The target is a DUF192 domain-containing protein from unclassified Flavobacteriaceae.

Target sequence: MKPHFLIFFYILLGMFFTRCGENKSSNVTQQEITFQKEGELSIINSTGEIVADFEIEIADTPYERQTGLMYRKVLQQNHAMLFVFEDSQLLNFYMKNTQIPLDLIFINDQMEIVSIYSDAQPFDQKGISSKFNSKYVLEINARESDRLAIASGMKIKFNRL

Starting nanobody, numbered sequentially along the chain: QVQLQESGGGLVQAGGSLRLSCAAAGRTFSIFAMGWFRQAPGKEREFVGTMTIGDGITYYADSVKGRFIISRDNAKNTVYLQMNSLKPEDTAVYYCAAALEDPGRMFTFDYWGQGTQVTVSS

Modelled complex:
């Protein structure tokens, strides 16, 4: 029996085990992002009735607005993100790194809904214009604006916690 | 840095057609999207349409959908606005605009041409 063959076999096995330990850390950042309630928002129709209520996160810094709902895996039905801008302007959005299907609701500096882009698809590269000057954007789950009968001309009210 | 120059404006009869061109120069490889906007006298500048350069996907204002077509010529760094079935209410100064690559959820049209007049007479 030649001991050199067994030693060589164990060396080869050791080499195979070292390949199993290599991991990439690319997913860690995505797992740390959870919903943080920062306010409440109501949508009000032309007769003064509340047609929808949401708990909101507020994106009001440049970094928060550029991140938005990117990398999030879930948005609860009654949760939303409100983007707040310093000035009223034409806004352009797209579904960069966004896996939650969304409705985008564009709101002017009078708190009035001016346009709605329904059912924006995950990762879609289409540039979505507000079409009108807007100061706020409300992002909700896709198709919820239709289900809740949310429409242009309605108003919003929101508070910060 | 991007420079934009519109051309192809002019006077046209209602029901007619025009093609506007927007030639881009400078850091054109950084352009993420091109847009067309218009401004009539005494009105705010309004959105006409956009094209995302990478995939050529377009998006139009409701008032021009089905009549206006955005296209591009990658070899010449040029974007076109084909305007068909023109109406007197299409009379405006038309602006080409460019948005550079943006790492986030939003992009801004920071680069604008000088504008070209389109006049549609009845």
């Amino acid at each position: 029996m030649k001991p050199h063959f067994l030693i060589f076999f164990y060396i080869l096995l050791g080499m195979f085990f070292t390949r199993c330990g290599e991991n990439k850390s690319s997913n860690v950042t995505q797992q740390e992002i959870t919903f943080q309630k920062e306010g409440e928002l109501s949508i009000i129709n032309s007769t003064g009735e509340i047609v929808a209520d949401f708990e909101i996160e507020i994106a009001d810094t440049p970094y928060e607005r550029q991140t938005g709902l990117m990398y999030r895996k879930v948005l609860q039905q009654n949760h939303a993100m409100l983007f707040v801008f310093e000035d009223s302007q034409l806004l352009n959005f797209y579904m960069k790194n966004t896996q939650i299907p969304l409705d985008l609701i564009f709101i002017n500096d009078q708190m009035e809904i001016v346009s709605i882009y329904s059912d924006a698809q995950p990762f879609d590269q289409k540039g979505i214009s507000s079409k009108f000057n807007s100061k706020y954007v409300l992002e909700i789950n896709a198709r919820e604006s239709d289900r809740l009968a949310i429409a242009s001309g309605m108003k919003i009210k929101f508070n910060r916690l | 840095q991007v420079q934009l120059q519109e051309s192809g404006g002019g006077l046209v009869q209602a029901g007619g057609s025009l093609r506007l061109s927007c030639a881009a120069a400078g850091r054109t490889f950084s352009i993420f999207a091109m847009g067309w906007f218009r401004q009539a006298p005494g009105k705010e500048r309004e959105f006409v349409g956009t094209m995302t350069i990478g995939d050529g996907i377009t998006y139009y204002a409701d008032s021009v959908k089905g009549r206006f077509i955005i296209s591009r010529d990658n070899a010449k760094n040029t974007v076109y606005l084909q305007m068909n079935s023109l109406k007197p209410e299409d009379t405006a100064v038309y602006y080409c605009a460019a948005a550079l690559e943006d790492p986030g959820r939003m992009f801004t049209f920071d680069y604008w041409g000088q504008g070209t007049q389109v006049t549609v007479s009845s």

All structures and outcomes here come from computational prediction rather than measurement, so real binding may differ.

What does Tyr59Met do in the nanobody's CDR2?

The mutant ranks about level with the starting design, which remains the baseline. Tyr59 lies against the target's Tyr117, Lys126, Ser129 and Lys131, and methionine covers much the same patch, trading Lys126 for Ile128. A long nonpolar side chain can apparently stand in for the ring here.

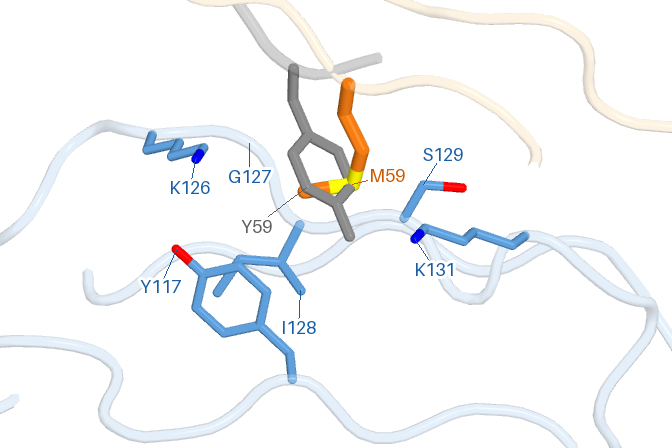
Tyr59Met near the target's Tyr117, Ile128, Ser129 and Lys131, with the old side chain gray, the new one orange and target residues blue. Here and below, any dashes link polar atoms that lie close in one sampled model; the text goes by what most predictions agree on, which may be fewer bonds.

How does Phe107Asn+Phe109Tyr fare in CDR3?

It ranks far worse, and the model cannot place the nanobody reliably. In the baseline, Phe107 forms backbone hydrogen bonds with the target's Asn92 and rests against Asn92, Tyr94 and Gly127, while Phe109 also leans on Asn92. Replacing a broad ring with a small polar amide is the likelier cause, though the two changes cannot be separated here.

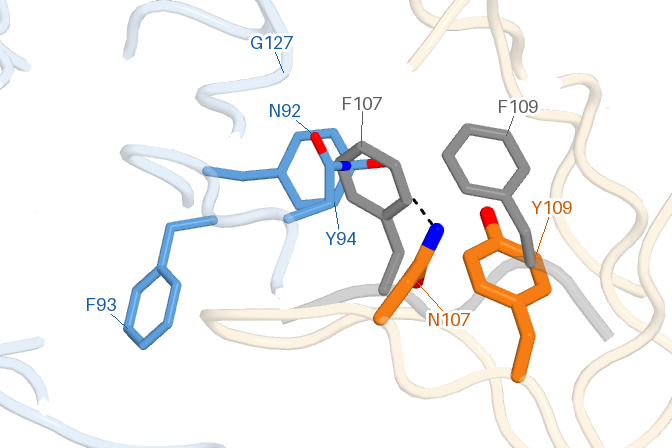
Phe107Asn+Phe109Tyr with the target's Asn92, Phe93, Tyr94 and Gly127.

What happens with Phe32Leu in CDR1?

This change is predicted to destabilize the complex. The nanobody's Phe32 sits against the target's Tyr94, and leucine, though still hydrophobic, offers no flat aromatic face. That may be what matters, but the mutant's binding position is too uncertain to tell.

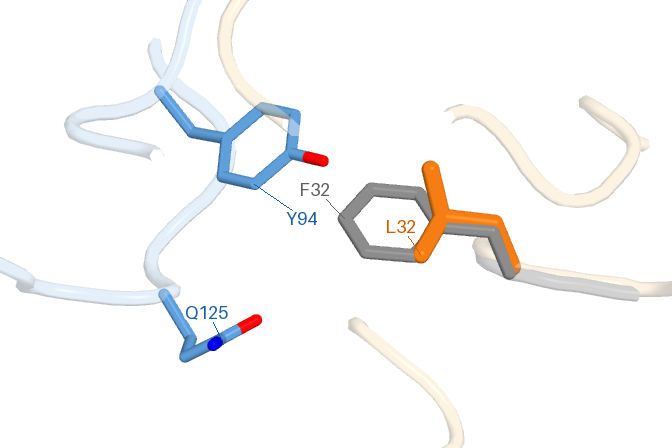
Phe32Leu laid onto the baseline's pose, near the target's Tyr94 and Gln125.

What comes of Thr52Asn+Asp55Leu, both in CDR2?

The ranking hardly moves, so the baseline stands. Thr52 hydrogen-bonds to the backbone of the target's Gln125, whereas asparagine only grazes that residue. Leucine at 55 settles against Gln125, which the aspartate scarcely reached. The lost bond and the added packing may offset each other, or both may matter little.

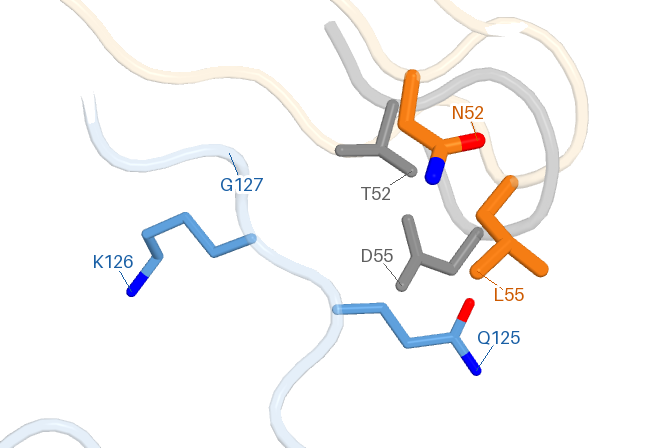
Thr52Asn+Asp55Leu beside the target's Gln125, Lys126 and Gly127.

What is the effect of Arg105Val in CDR3?

The mutant ranks worse and has no dependable docked position. The nanobody's Arg105 makes backbone hydrogen bonds with the target's Gln66 and Tyr94, lies along Gln66, Met70, Phe93 and Lys96, and forms a salt bridge with Glu139. Valine is short and uncharged, so it presumably can neither fill that space nor pair with the glutamate.

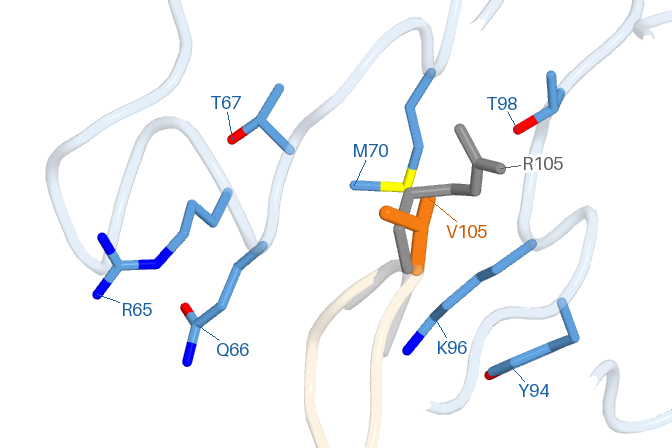
Arg105Val among the target's Gln66, Met70, Tyr94 and Lys96.

How does Tyr59His+Phe109Leu, spanning CDR2 and CDR3, compare with the baseline?

It ranks worse, with the nanobody's placement left in doubt. Histidine is smaller and more polar than the tyrosine that covers the target's Tyr117 and Lys126, and leucine removes the ring beside the target's Asn92. Either change, or both, could be responsible.

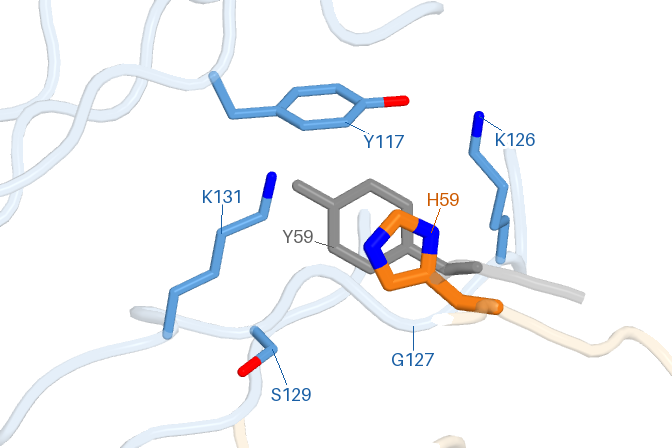
Tyr59His, one of the two changes, near the target's Tyr117, Lys126, Ser129 and Lys131.

What about Phe32Met+Gly104Glu, in CDR1 and CDR3?

The pair is predicted to destabilize the complex, and no trustworthy arrangement emerges. Methionine removes the ring next to the target's Tyr94, as leucine did. Glutamate adds bulk and charge where glycine only brushed the target's Gln66, Met70, Tyr94 and Lys96. The loss of Phe32 might be enough to explain the result, so the glutamate's share is unknown.

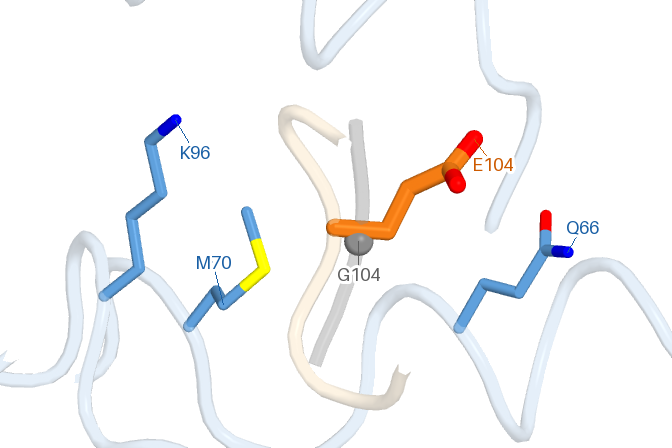
Gly104Glu, one of the two changes, beside the target's Gln66, Met70 and Lys96.

What does Phe107Asp do on its own?

The mutant ranks worse, and the model is unsure how it docks. Aspartate puts a small, charged group where the nanobody's ring lay against the target's Asn92, Tyr94 and Gly127. Shielding a charge from water is costly, and the lost surface probably matters too. This single change shows that position 107 is sensitive even with Phe109 intact.

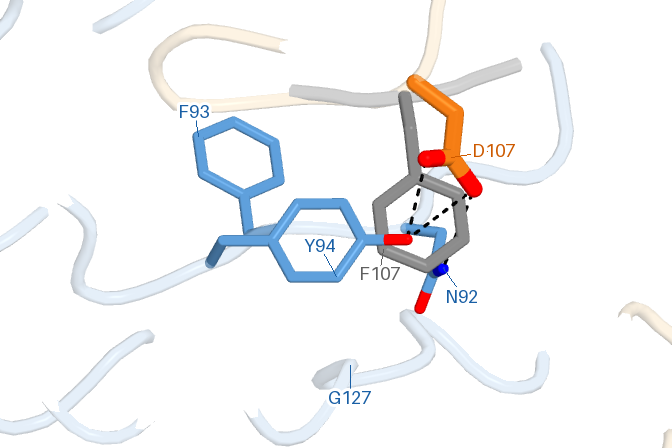
Phe107Asp with the target's Asn92, Phe93, Tyr94 and Gly127.

How does the complex respond to Gly104Ala in CDR3?

Its predicted stability is essentially unchanged, and the change is not kept. Alanine fits against the target's Gln66 and Met70, with a backbone hydrogen bond to Gln66. The nanobody's Asp102 also gains a salt bridge with the target's Lys96, while its Arg105 loses contact with Phe93. There seems to be room for a methyl group, but no net benefit.

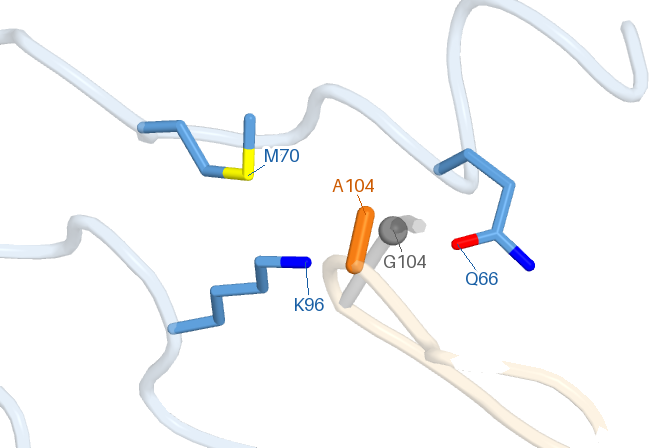
Gly104Ala next to the target's Gln66, Met70 and Lys96.

Where does Arg105Ser rank?

It ranks worse than the baseline, with no clear binding position. Serine can hydrogen-bond, but it is uncharged and much too short to copy arginine's reach past the target's Met70 and Phe93 to Glu139. Polarity alone does not appear to be enough.

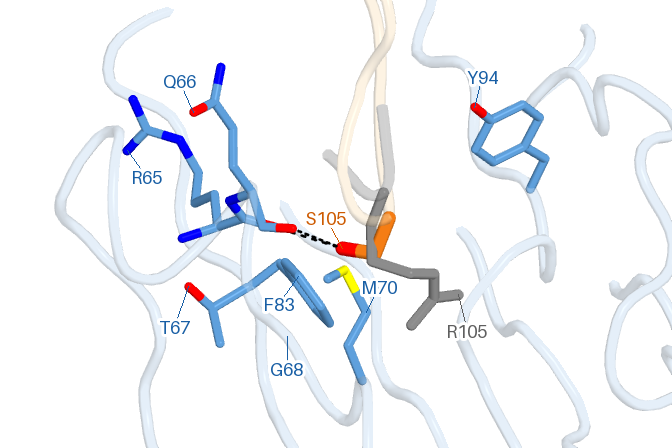
Arg105Ser near the target's Gln66, Met70, Phe83 and Tyr94.

And Arg105Ile?

The predicted destabilization is large, and the docking is again unreliable. Isoleucine offers more hydrophobic surface than valine, but nothing to pair with the target's Glu139. Its branch close to the main chain might also hinder the backbone bonds to the target's Gln66 and Tyr94.

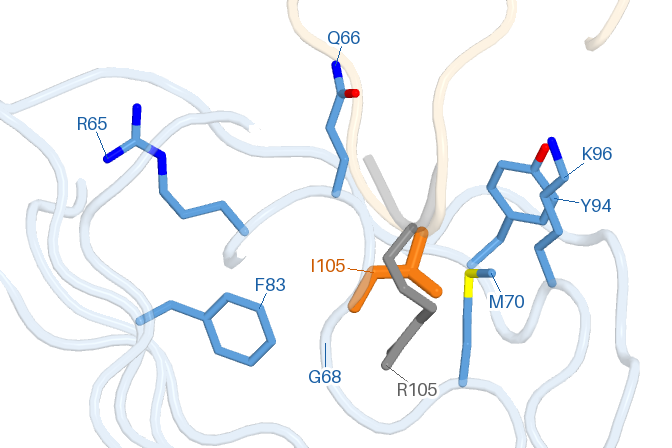
Arg105Ile among the target's Gln66, Met70, Phe83 and Tyr94.

What does Arg105Leu show?

This mutant ranks far worse, and its placement is also uncertain. Leucine branches farther from the main chain than isoleucine, so that feature cannot be the whole explanation. Valine, serine, isoleucine and leucine all lack arginine's length and positive charge, which suggests that the route to the target's Glu139 needs one or both. The contacts do not explain why the larger two fare worst.

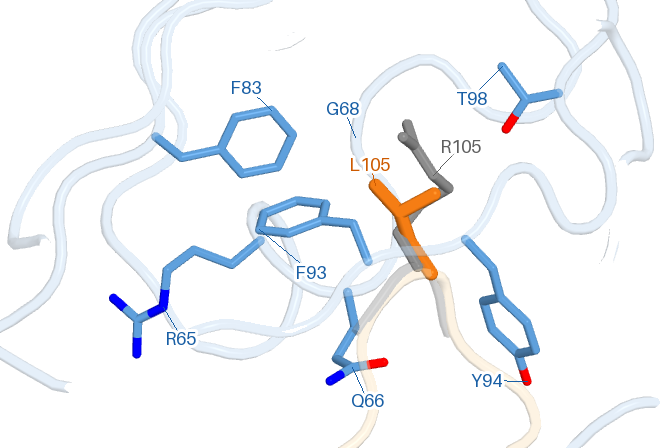
Arg105Leu near the target's Gln66, Phe83, Phe93 and Tyr94.

What follows from Gly104Ile+Met106Tyr in CDR3?

The mutant ranks about the same and is not carried forward. Isoleucine meets the target's Met70 and bonds through its backbone to Gln66. Tyrosine keeps methionine's contacts with the target's Arg65, Gln66, Phe85 and Phe93, and adds a hydrogen bond to Arg65. Elsewhere, the nanobody's Glu44, Thr52 and Ile57 lose their links to the target's Asn133, Gln125 and Lys126, respectively, which may cancel the gains in CDR3.

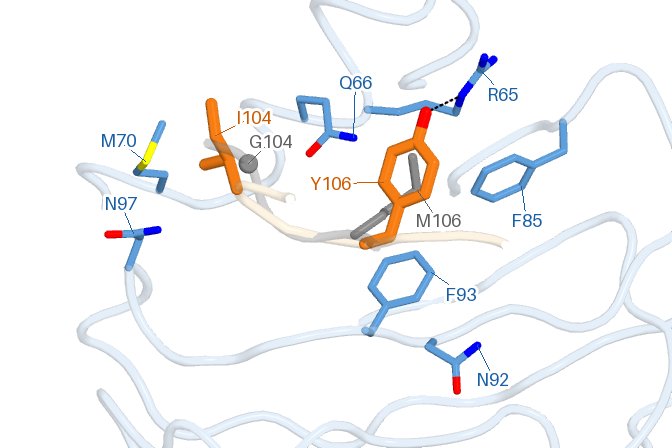
Gly104Ile+Met106Tyr with the target's Arg65, Gln66, Met70, Phe85 and Phe93.

How does Thr52Arg fare in CDR2?

It ranks better and becomes the new baseline. Arginine keeps the hydrogen bond to the backbone of the target's Gln125 and also lays its long side chain against that residue. Combining the bond with packing may be the advantage, since Thr52Asn+Asp55Leu only traded one for the other. The gain comes even though the nanobody's Phe107 loses part of its backbone bonding to the target's Asn92.

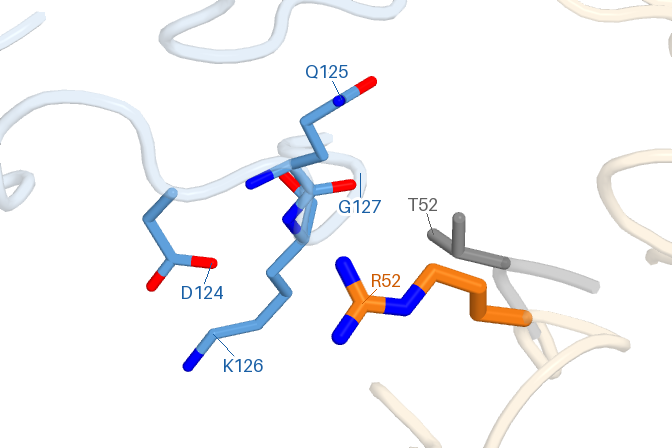
Thr52Arg beside the target's Asp124, Gln125, Lys126 and Gly127.

What happens when Pro103Leu+Met106Tyr is added in CDR3?

The pair is predicted to stabilize the complex, and both changes join Arg52 in the baseline. Tyrosine occupies methionine's place against the target's Arg65, Gln66, Phe85 and Phe93, though the backbone bond to Gln66 is lost. Leucine, like the proline in the preceding baseline, makes only glancing contact. The nanobody's Asp102 now lies against the target's Tyr94 and bonds to it through its side chain, while Phe32 loses that contact.

A ring may suit the aromatic patch, and removing proline may let the loop resettle. Neither change is tested alone, and Tyr106 brought no net gain alongside Ile104, so the credit stays with the pair.

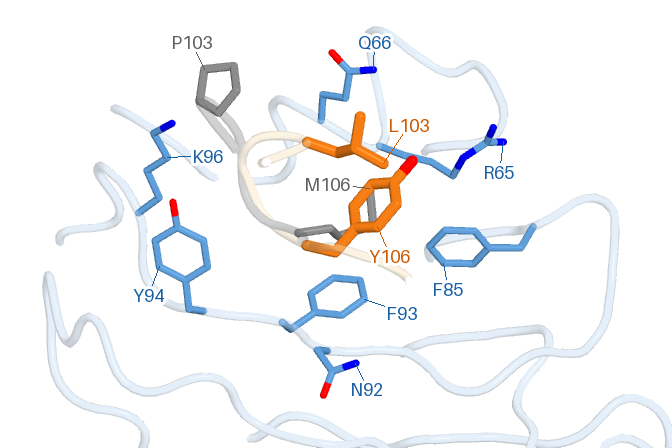
Pro103Leu+Met106Tyr near the target's Arg65, Gln66, Phe85, Phe93 and Tyr94.

What does Tyr59Lys do to this baseline?

The mutant ranks worse. Tyr59 now rests on the target's Tyr117, Lys126, Gly127 and Ile128, while lysine only skims Tyr117 and Gly127. Its positive charge may be unwelcome near the target's Lys126 and Lys131. As methionine was tolerated earlier, the patch seems to favor uncharged bulk more than a ring as such.

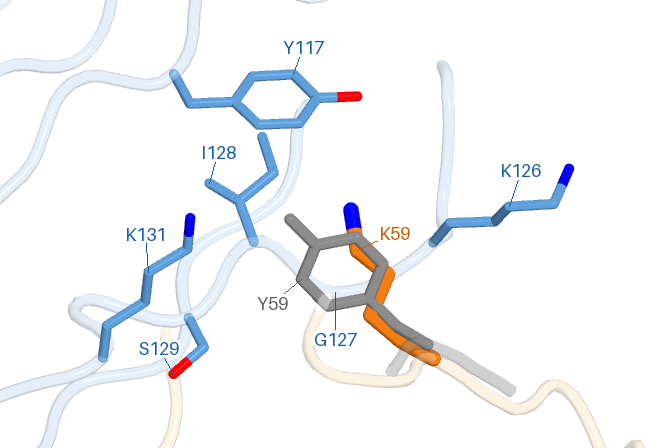
Tyr59Lys near the target's Tyr117, Lys126, Gly127, Ile128 and Lys131.

How does Gly104Ile+Phe107Leu turn out?

It is predicted to destabilize the complex. Isoleucine adds contact with the target's Gln66, Met70 and Lys96. Leucine keeps the backbone bond to the target's Asn92 and the contact with Tyr94, but no longer packs against Asn92, and the nanobody's Asp102 lets go of Tyr94. Since Ile104 appeared earlier in a neutral mutant, the missing ring is the likelier cause, although this pair cannot prove it.

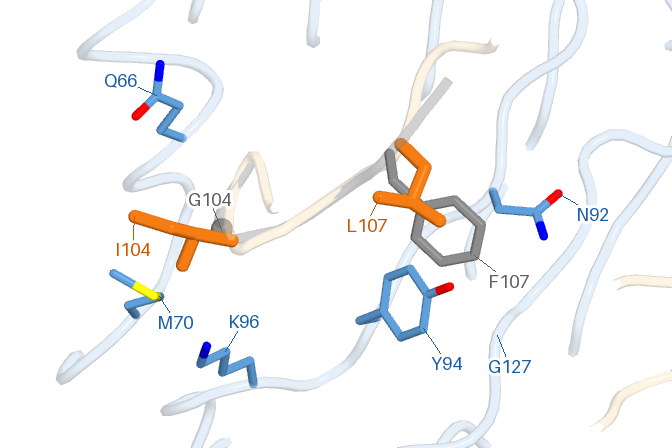
Gly104Ile+Phe107Leu with the target's Gln66, Met70, Asn92, Tyr94 and Lys96.

What is the result of Phe107Tyr?

The ranking stays about where it was, so the baseline keeps phenylalanine. Tyrosine preserves both the backbone bond to the target's Asn92 and the packing against Asn92 and Tyr94, and its hydroxyl finds no new partner. Set beside the asparagine, aspartate and leucine mutants, this points to the aromatic ring as the useful feature.

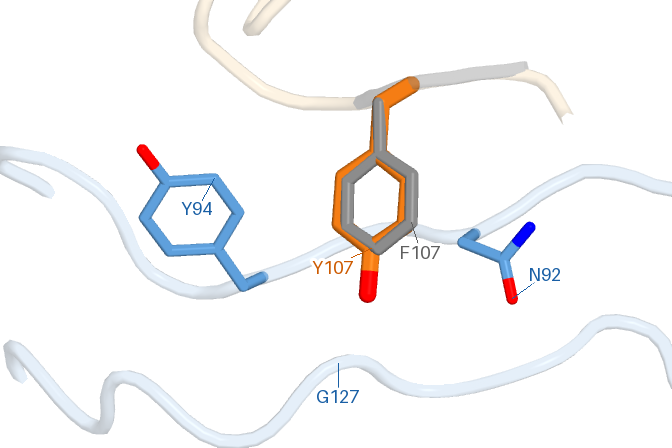
Phe107Tyr beside the target's Asn92, Tyr94 and Gly127.

Which design ranks best overall?

It is the starting nanobody with Thr52Arg+Pro103Leu+Met106Tyr. It ranks far better than the start, although its predicted interface is only moderately certain.

Final sequence: QVQLQESGGGLVQAGGSLRLSCAAAGRTFSIFAMGWFRQAPGKEREFVGTMRIGDGITYYADSVKGRFIISRDNAKNTVYLQMNSLKPEDTAVYYCAAALEDLGRYFTFDYWGQGTQVTVSS

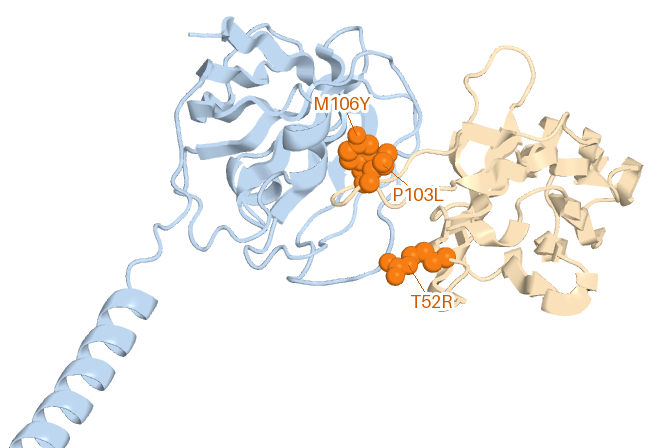
The whole final complex, with the target pale blue, the nanobody pale orange and the side chains that differ from the start as orange spheres.

What does this target want from a binder?

The predictions favor a CDR3 that pairs its backbone with the target's Gln66, Asn92 and Tyr94, with arginine at 105 reaching Glu139 and an aromatic ring at 107 against Asn92 and Tyr94. Position 106 accepts methionine or tyrosine beside the target's Phe85 and Phe93, with the best design pairing Tyr106 with Leu103. In CDR2, they favor arginine at 52 against the target's Gln125 and a large, uncharged side chain at 59 over Tyr117. The nanobody's framework residues Phe37 and Phe47 also meet the target, at Leu90 and at Ser129 and Lys131, but are untested.

The predictions disfavor shorter, uncharged residues at the nanobody's position 105, small polar or acidic ones at 107, lysine at 59 and, in the starting design, leucine at 32. Extra bulk at 104 adds contacts with no predicted gain. Phe109 is best retained on present evidence, though it was only changed together with other positions.